The target is an LpqN/LpqT family lipoprotein from Nocardia.

Target sequence: MTTIAEFLAAANVQIAPVEPGAAGAPAVTIELPEEWQAVDRSVFPGAYGVWTLPPAGGWADNVVLLVGRFSKPADAQELLACAFTDARALPKWREIVADIAEFEGYPSADVVGTYSLETLDLWVHTRYVVVVAGTEEYLVQITVTAKADHENVDSDLLNNLVIRA

Starting minibinder sequence: MKKEYKNMTAKELEEILDNIFDNLKEEGVDDEEVLELLAAYSQKKFFLGKLTIYVSVFIKVLAEEAE

Predicted structure:
Amino acid sequence: MTTIAEFLAAANVQIAPVEPGAAGAPAVTIELPEEWQAVDRSVFPGAYGVWTLPPAGGWADNVVLLVGRFSKPADAQELLACAFTDARALPKWREIVADIAEFEGYPSADVVGTYSLETLDLWVHTRYVVVVAGTEEYLVQITVTAKADHENVDSDLLNNLVIRA
Amino acid sequence: MKKEYKNMTAKELEEILDNIFDNLKEEGVDDEEVLELLAAYSQKKFFLGKLTIYVSVFIKVLAEEAE
């Protein structure tokens, strides 16, 4: 099965991280409940944004937002057909959702499932969105990762994602 | 000696991270080095399934340091 990275490599498409406020790029935001804390960008400088709940027991539930600019247009339908491959390779992956749809009028894919990291059982929700802004195309990727037994992380959290291209 | 990760390609960084995670029982990389590796990797490549594992390890290390 082909990953998004393998698809892009085969198509000779490079992808570069985009910082918030970059000229011509989409403005991407997520409104999170008050308890989510923004992580200083110096900690994960390739990310558009990272937020965590307060750490406890050697873990912190988190949201990671990535925005990448393609070096040239990529076929969104073909790219999103590869969106689930990476998740399916995670240790002890149990798939709950794997959907291709539209988000705010853009082609999108959502994957939801659980996997094991050492002794942790983690719940994951990733959304991919292929965004056109002017003459450029972007991949928005946002991932919520939480301990699987944490009932206080809303399964609909990513409905709060907003893309303004 | 500690390598300069910022000068490596995304593929080279990924191979180092995979080796660390595949061989977690073997000593050879401390928590600060893992954070430097992940910071460098994040600037070069971040749209892969292995990124989910790497980000989760990054957040786990950050949470352990905050305690």
């Amino acid at each position: 099965m082909t990953t998004i990275a393998e698809f892009l490599a085969a198509a000779n498409v490079q992808i570069a991280p985009v910082e918030p406020g970059a000229a011509g790029a989409p403005a991407v935001t997520i409104e999170l409940p008050e308890e989510w804390q923004a992580v200083d960008r110096s900690v994960f400088p390739g990310a558009y944004g990272v937020w965590t709940l307060p750490p406890a027991g050697g873990w912190a539930d988190n949201v990671v937002l990535l925005v990448g600019r393609f070096s040239k247009p990529a076929d969104a339908q073909e790219l999103l057909a590869c969106a689930f491959t990476d998740a399916r390779a995670l240790p002890k992956w149990r798939e709950i959702v794997a959907d291709i749809a539209e988000f705010e009028g853009y082609p999108s894919a959502d994957v939801v499932g659980t996997y094991s990291l050492e002794t942790l059982d983690l719940w994951v929700h990733t959304r991919y969105v292929v965004v056109v802004a002017g003459t450029e195309e972007y991949l928005v990727q946002i991932t919520v990762t939480a301990k699987a037994d944490h009932e206080n992380v809303d399964s609909d959290l990513l409905n709060n994602l907003v893309i303004r291209a | 000696m500690k390598k300069e990760y910022k000068n490596m390609t995304a593929k080279e960084l990924e191979e180092i991270l995979d080796n660390i995670f595949d061989n977690l029982k073997e000593e050879g990389v401390d928590d600060e080095e893992v954070l430097e590796l992940l910071a460098a990797y994040s600037q070069k490549k971040f749209f892969l399934g292995k990124l989910t594992i790497y980000v989760s390890v990054f957040i786990k290390v950050l949470a352990e340091e905050a305690e």

Every structure and every effect on binding described here is computed, and none is measured in a laboratory.

Trial 1. Tighter or looser binding after K44I+V57I? In the starting binder, K44 has no steady target contact, and V57 rests against target L117.

Prediction: Neither, really. I44 finds no lasting partner, and I57 meets the same leucine, so the added hydrophobic bulk seems to go unused. The starting design remains the template, the best design so far and the basis for the next trial.

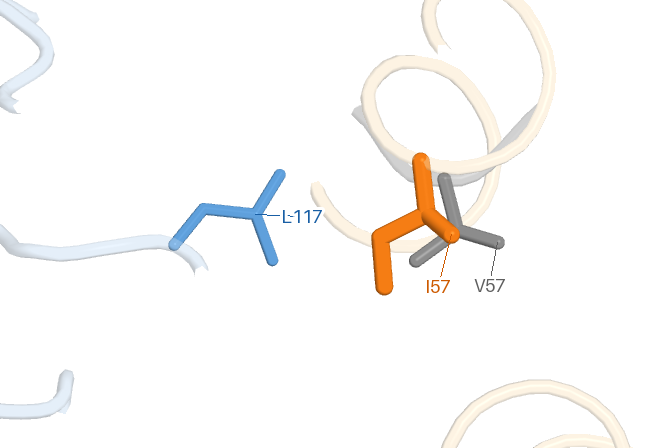
V57I beside target L117, with the old side chain gray, the new one orange and target residues blue. In every panel, a dashed line is a polar contact in that particular model; the text goes by what most predictions agree on, which may be fewer bonds.

Trial 2. Is L35I+F47Q bad news for binding? Binder L35, in helix 3, has no steady contact, while F47, in the following loop, touches target I15.

Prediction: No, it's good news. I35 settles against target V43 and P45, Q47 lies against target A5, and binder Q43 gains target P17. Isoleucine's branching may suit that nonpolar patch, though either replacement could be responsible. Both enter the template.

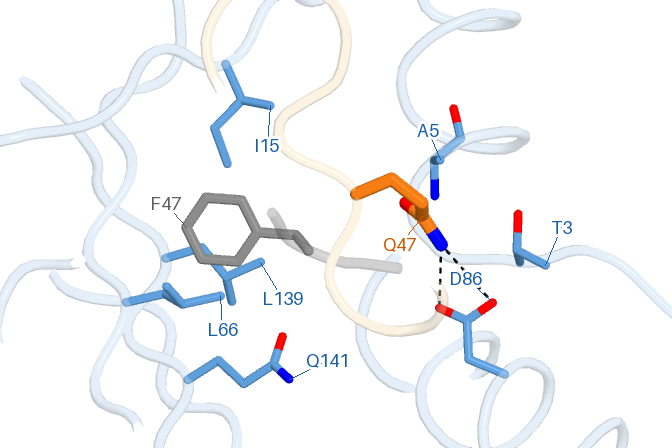
F47Q among target residues including A5, I15 and L66.

Trial 3. Does binding go down after A39M? Binder A39, in helix 3, sits against target P45.

Prediction: Yes, it goes down sharply. The binder can no longer be placed reliably on the target. The helix probably passes too close to the proline to accommodate a long methionine, and the template keeps alanine.

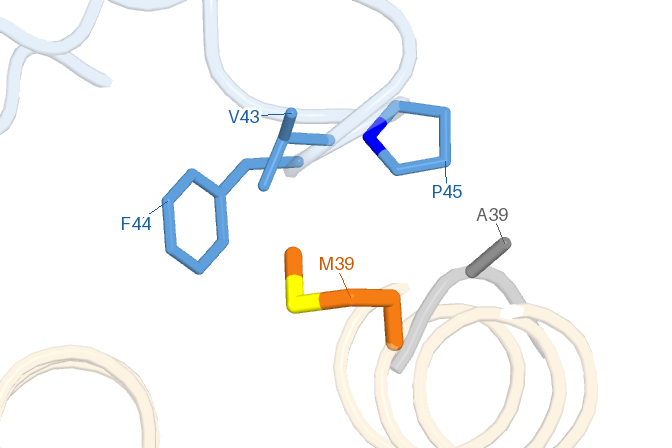
A39M beside target V43, F44 and P45.

Trial 4. Does L48Y+E64R strengthen binding? In binder helix 4, L48 nestles among target L66, L139 and Q141, and E64 touches target G58.

Prediction: No, binding gets much weaker. No dependable bound arrangement emerges. Tyrosine may be too bulky for the leucine's place on the target strands, but the charge reversal at 64 could also contribute. Neither is kept.

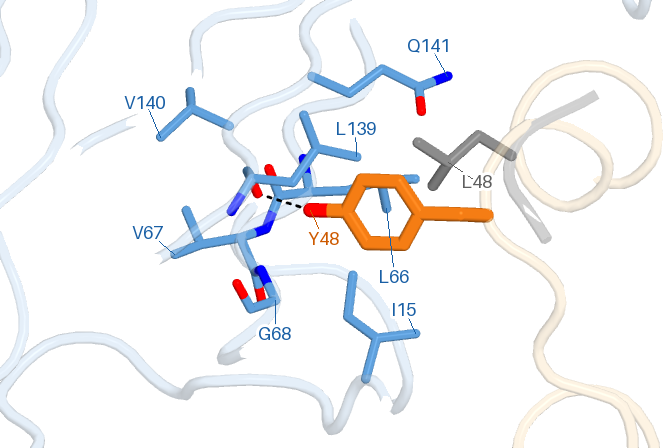
L48Y among target residues including L66, L139 and Q141.

Trial 5. After L24Y+S56Q, does the binder hold the target more or less tightly? Its L24, in helix 2, has no steady contact, and S56, in helix 4, only grazes target W59, N62, Y115 and T145.

Prediction: Much more tightly, it seems. Q56 hydrogen-bonds to target N62 and T145. Y24 just brushes target E118, while binder K25 gains a salt bridge to that glutamate and binder L38 loses target F44. Glutamine plausibly reaches polar partners that serine is too short to engage, although its effect is not isolated. Both replacements join the template.

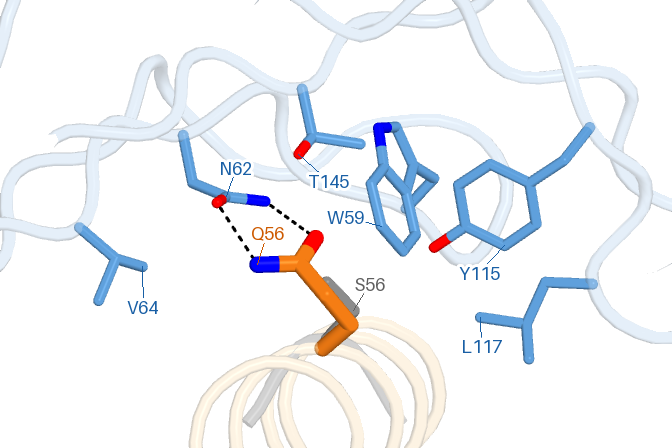
S56Q with target residues including W59, N62, Y115 and T145.

Trial 6. Is F46L+E64R worth synthesizing for tighter binding? Binder loop residue F46 spreads across target I15, A16, P17, L66, V67 and G68, and E64 touches target G58.

Prediction: No, it probably binds far worse. L46 retains only target L66, and R64 has no steady partner. Binder K25 and I35 lose contacts too, despite gains elsewhere. Leucine likely cannot cover the strand surface as a flat ring does, though R64 may share the blame. The template stands.

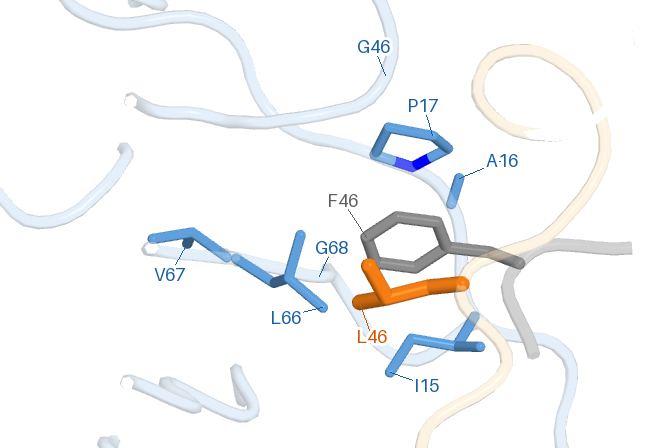
F46L with target residues including I15, P17, L66 and G68.

Trial 7. Tighter or looser binding after L51Y? Binder L51, in helix 4, leans on target L66.

Prediction: Far looser. The binder's placement becomes uncertain, which suggests that this nonpolar spot cannot take a larger, rigid ring tipped with a hydroxyl. L51 stays.

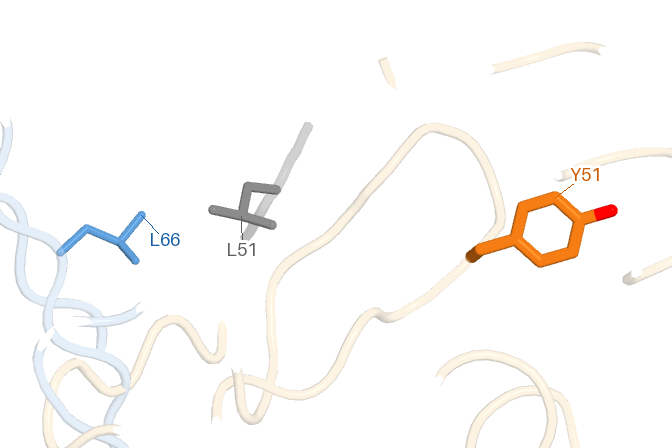
L51Y near target L66, with the variant overlaid on the template's pose.

Trial 8. Is K25R+K60G bad news for binding? Both binder lysines form salt bridges with target E118, and K60, in helix 4, also lies along target W59 and L120.

Prediction: Yes, very bad news. No convincing complex forms in the model. Arginine preserves the charge at 25, so the likelier cause is glycine, which removes both a charge and a long packing surface and can destabilize a helix. The template keeps both lysines.

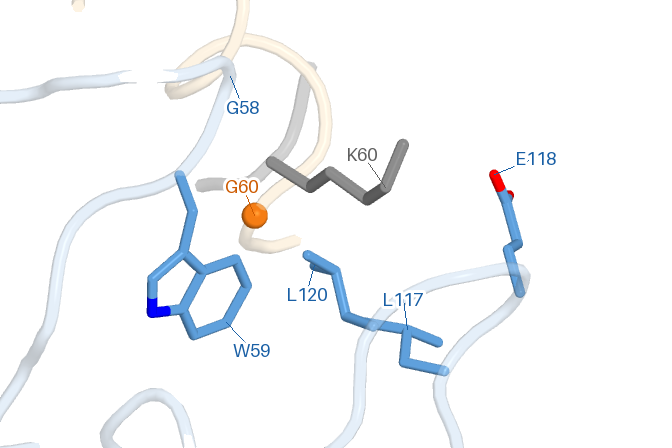
K60G near target W59, E118 and L120, with the variant overlaid on the template's pose.

Trial 9. Does binding drop after I59V? Binder I59, in helix 4, contacts target F44, A60 and N62.

Prediction: Yes, it drops steeply. V59 touches target W59, A60 and N62 but misses F44. Among other shifts, binder Q56 loses its hydrogen bond to target T145, and binder K25 its salt bridge. Isoleucine's extra carbon may seat the helix against F44 and so position other contacts. I59 is retained.

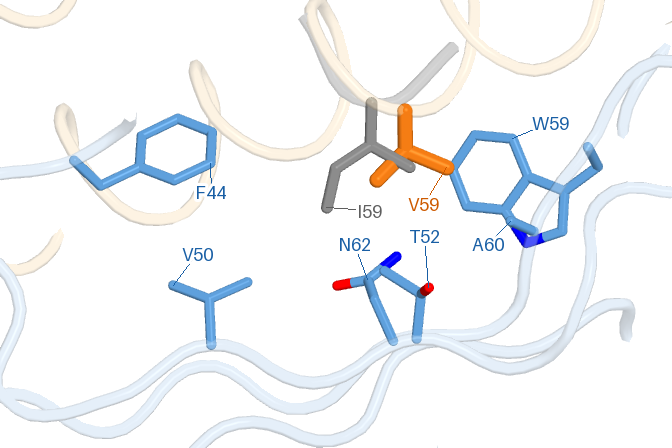
I59V with target residues including F44, W59, A60 and N62.

Trial 10. Does L48V strengthen binding? Binder L48 fits against target L66, L139 and Q141.

Prediction: No, binding weakens greatly. The model offers no trustworthy placement. Valine is shorter and less comfortable in a helix, and together with the tyrosine variant it suggests a site matched to leucine's size and shape. L48 stays.

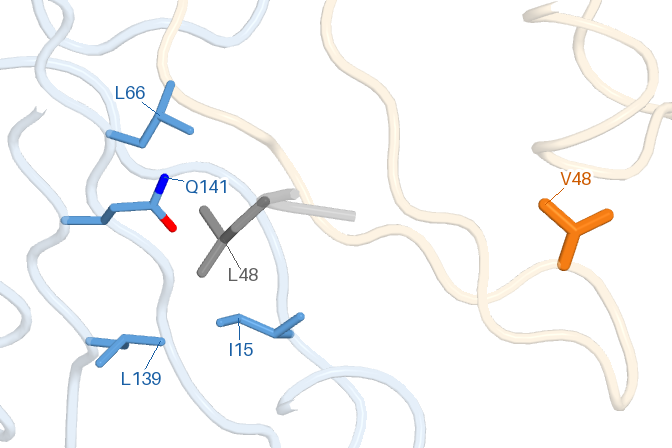
L48V near target L66, L139 and Q141, with the variant overlaid on the template's pose.

Trial 11. After Q47M, does the binder hold on more or less tightly? Its loop residue Q47 touches target A5.

Prediction: Apparently neither; binding looks unchanged. M47 reaches target I15, L66, L139 and Q141, but binder T52 and Q56 lose their hydrogen bonds to target Q141 and T145, respectively. New packing may simply offset lost polar contacts. The template keeps Q47.

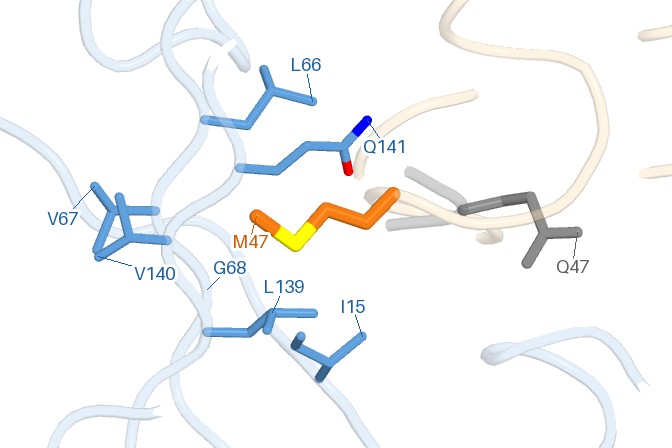
Q47M among target residues including I15, L66, L139 and Q141.

Trial 12. Is Q47V+I59T worth making if the goal is tighter binding? Binder Q47 meets target A5, and I59 meets target F44, A60 and N62.

Prediction: No, it probably binds much worse. The bound position is too uncertain to yield contacts. Threonine shortens residue 59 as valine does and adds polarity near target F44, making it a plausible cause, though V47 is not tested alone. Neither is carried forward.

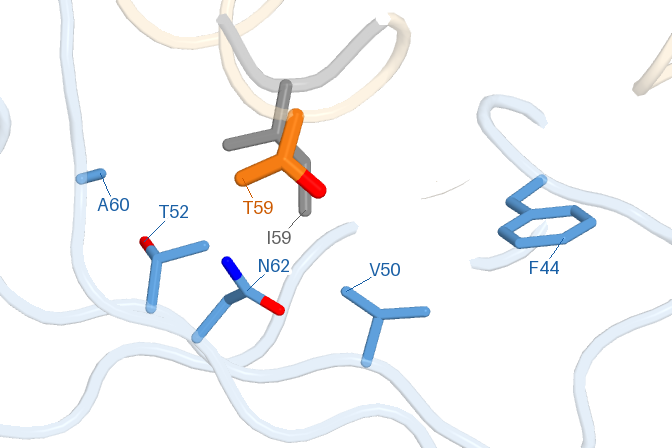
I59T with target residues including F44, A60 and N62.

Trial 13. Tighter or looser binding after Q47M+E67L? Binder Q47 rests on target A5, and the terminal E67 lightly brushes target G57 and G58.

Prediction: Much looser. M47 now contacts target F44 and L66, L67 has no steady partner, and binder K25 and I35 lose contacts. Since Q47M alone is neutral, suspicion falls on E67L, at least in this pairing. Leucine's side chain cannot hydrogen-bond to the glycine loop's backbone, although so light a contact hardly explains so large a loss. The template is unchanged.

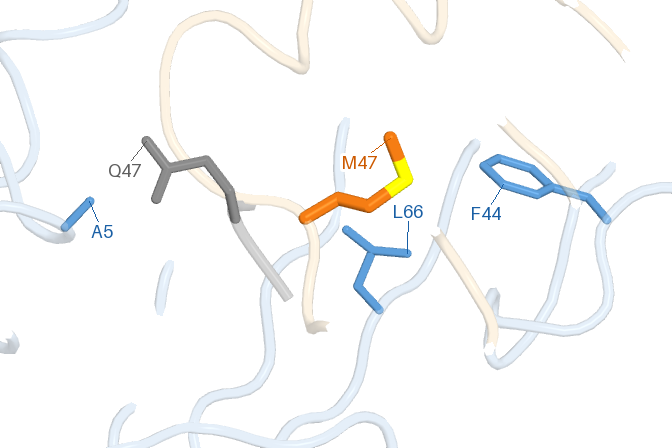
Q47M with target A5, F44 and L66.

Trial 14. Is V55I bad news for binding? Binder V55, in helix 4, sits against target F44.

Prediction: No, it's good news. I55 keeps F44 and also reaches target V64. One more carbon probably fills this hydrophobic space better while preserving valine's branched shape. V55I enters the template.

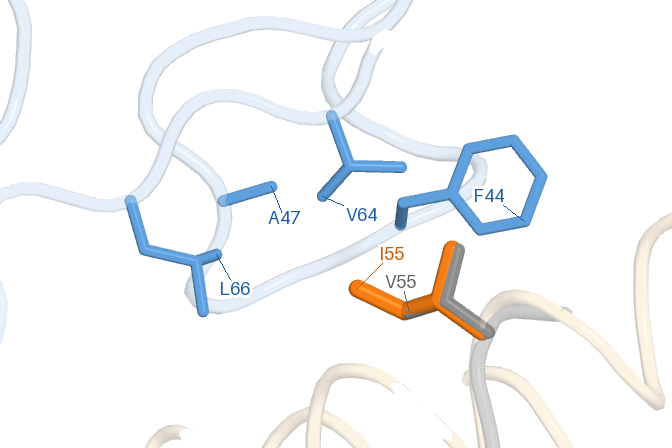
V55I with target F44, A47, V64 and L66.

Trial 15. Does binding go down after K25H+A39G? Binder K25 forms a salt bridge with target E118, and A39 touches target P45.

Prediction: No, it stays level. H25 lies against E118 and hydrogen-bonds to it, while G39 only skims P45. Histidine seems an adequate polar substitute, and position 39 appears to tolerate shrinking better than growing. Neither replacement is adopted.

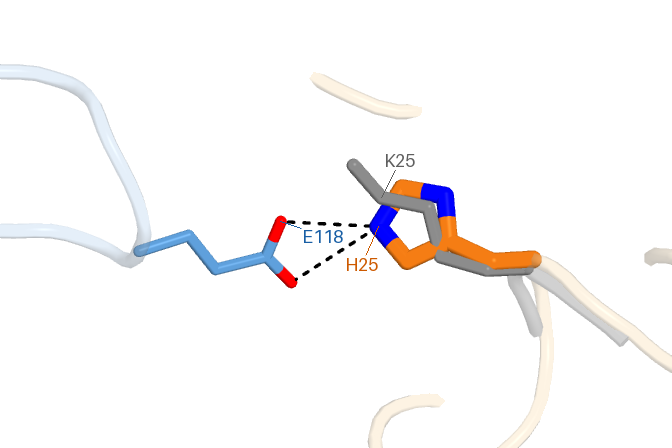
K25H beside target E118.

Trial 16. Does F46Y+I55V strengthen binding? Binder F46 covers target I15, A16, P17, V67 and G68, and I55 contacts target F44 and V64.

Prediction: No, binding gets weaker. Y46 keeps most of the ring's contacts, trades target V67 for L66 and hydrogen-bonds to the backbone of target G46. V55 still touches both partners, so the contacts do not readily explain the decline. Undoing the favorable V55I may be enough, which leaves tyrosine's own effect unknown. The template stands.

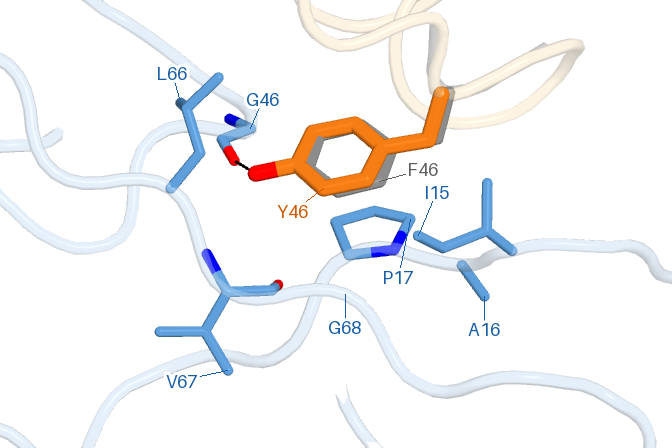
F46Y with target residues including I15, P17, G46 and L66.

The best design overall is the template from trial 14, which carries L24Y+L35I+F47Q+V55I+S56Q and is predicted to bind far better than the start.

Final sequence: MKKEYKNMTAKELEEILDNIFDNYKEEGVDDEEVIELLAAYSQKKFQLGKLTIYIQVFIKVLAEEAE

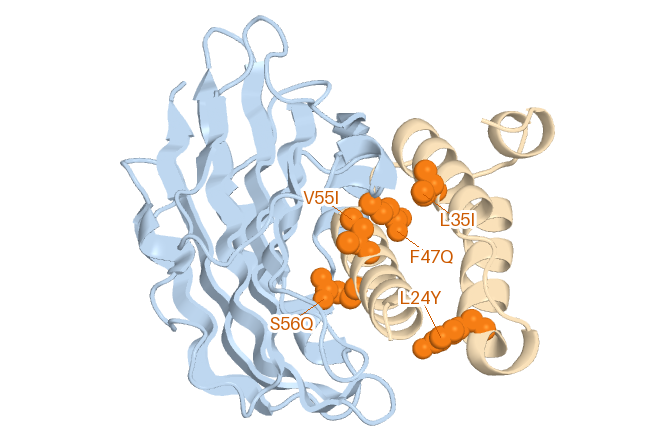
The final complex, with the target pale blue, the binder pale orange and side chains that differ from the start as orange spheres.

Against this target, the predictions favor closely fitted hydrophobic side chains along binder helix 4: leucines at 48 and 51 against the strand surface around target L66, and isoleucines at 55 and 59 against target F44. They also favor an aromatic ring at binder 46 over target I15 to P17, and a small residue at 39 beside target P45. Binder I35 packs nearby, though its benefit is seen only together with Q47.

Around that core, the favored polar side chains are glutamine at 56 reaching target N62 and T145 (tested together with Y24), lysine at 60 and a salt-bridging or hydrogen-bonding residue at 25 for target E118, and glutamate at 67, which in the final model hydrogen-bonds to the backbone of target G57 and G58.

The predictions argue against bulk at binder 39, tyrosine at 51 and shortening 48 or 59. With less certainty, because they come from paired replacements, they also discourage leucine at 46 or 67, tyrosine at 48, glycine at 60 and arginine at 64.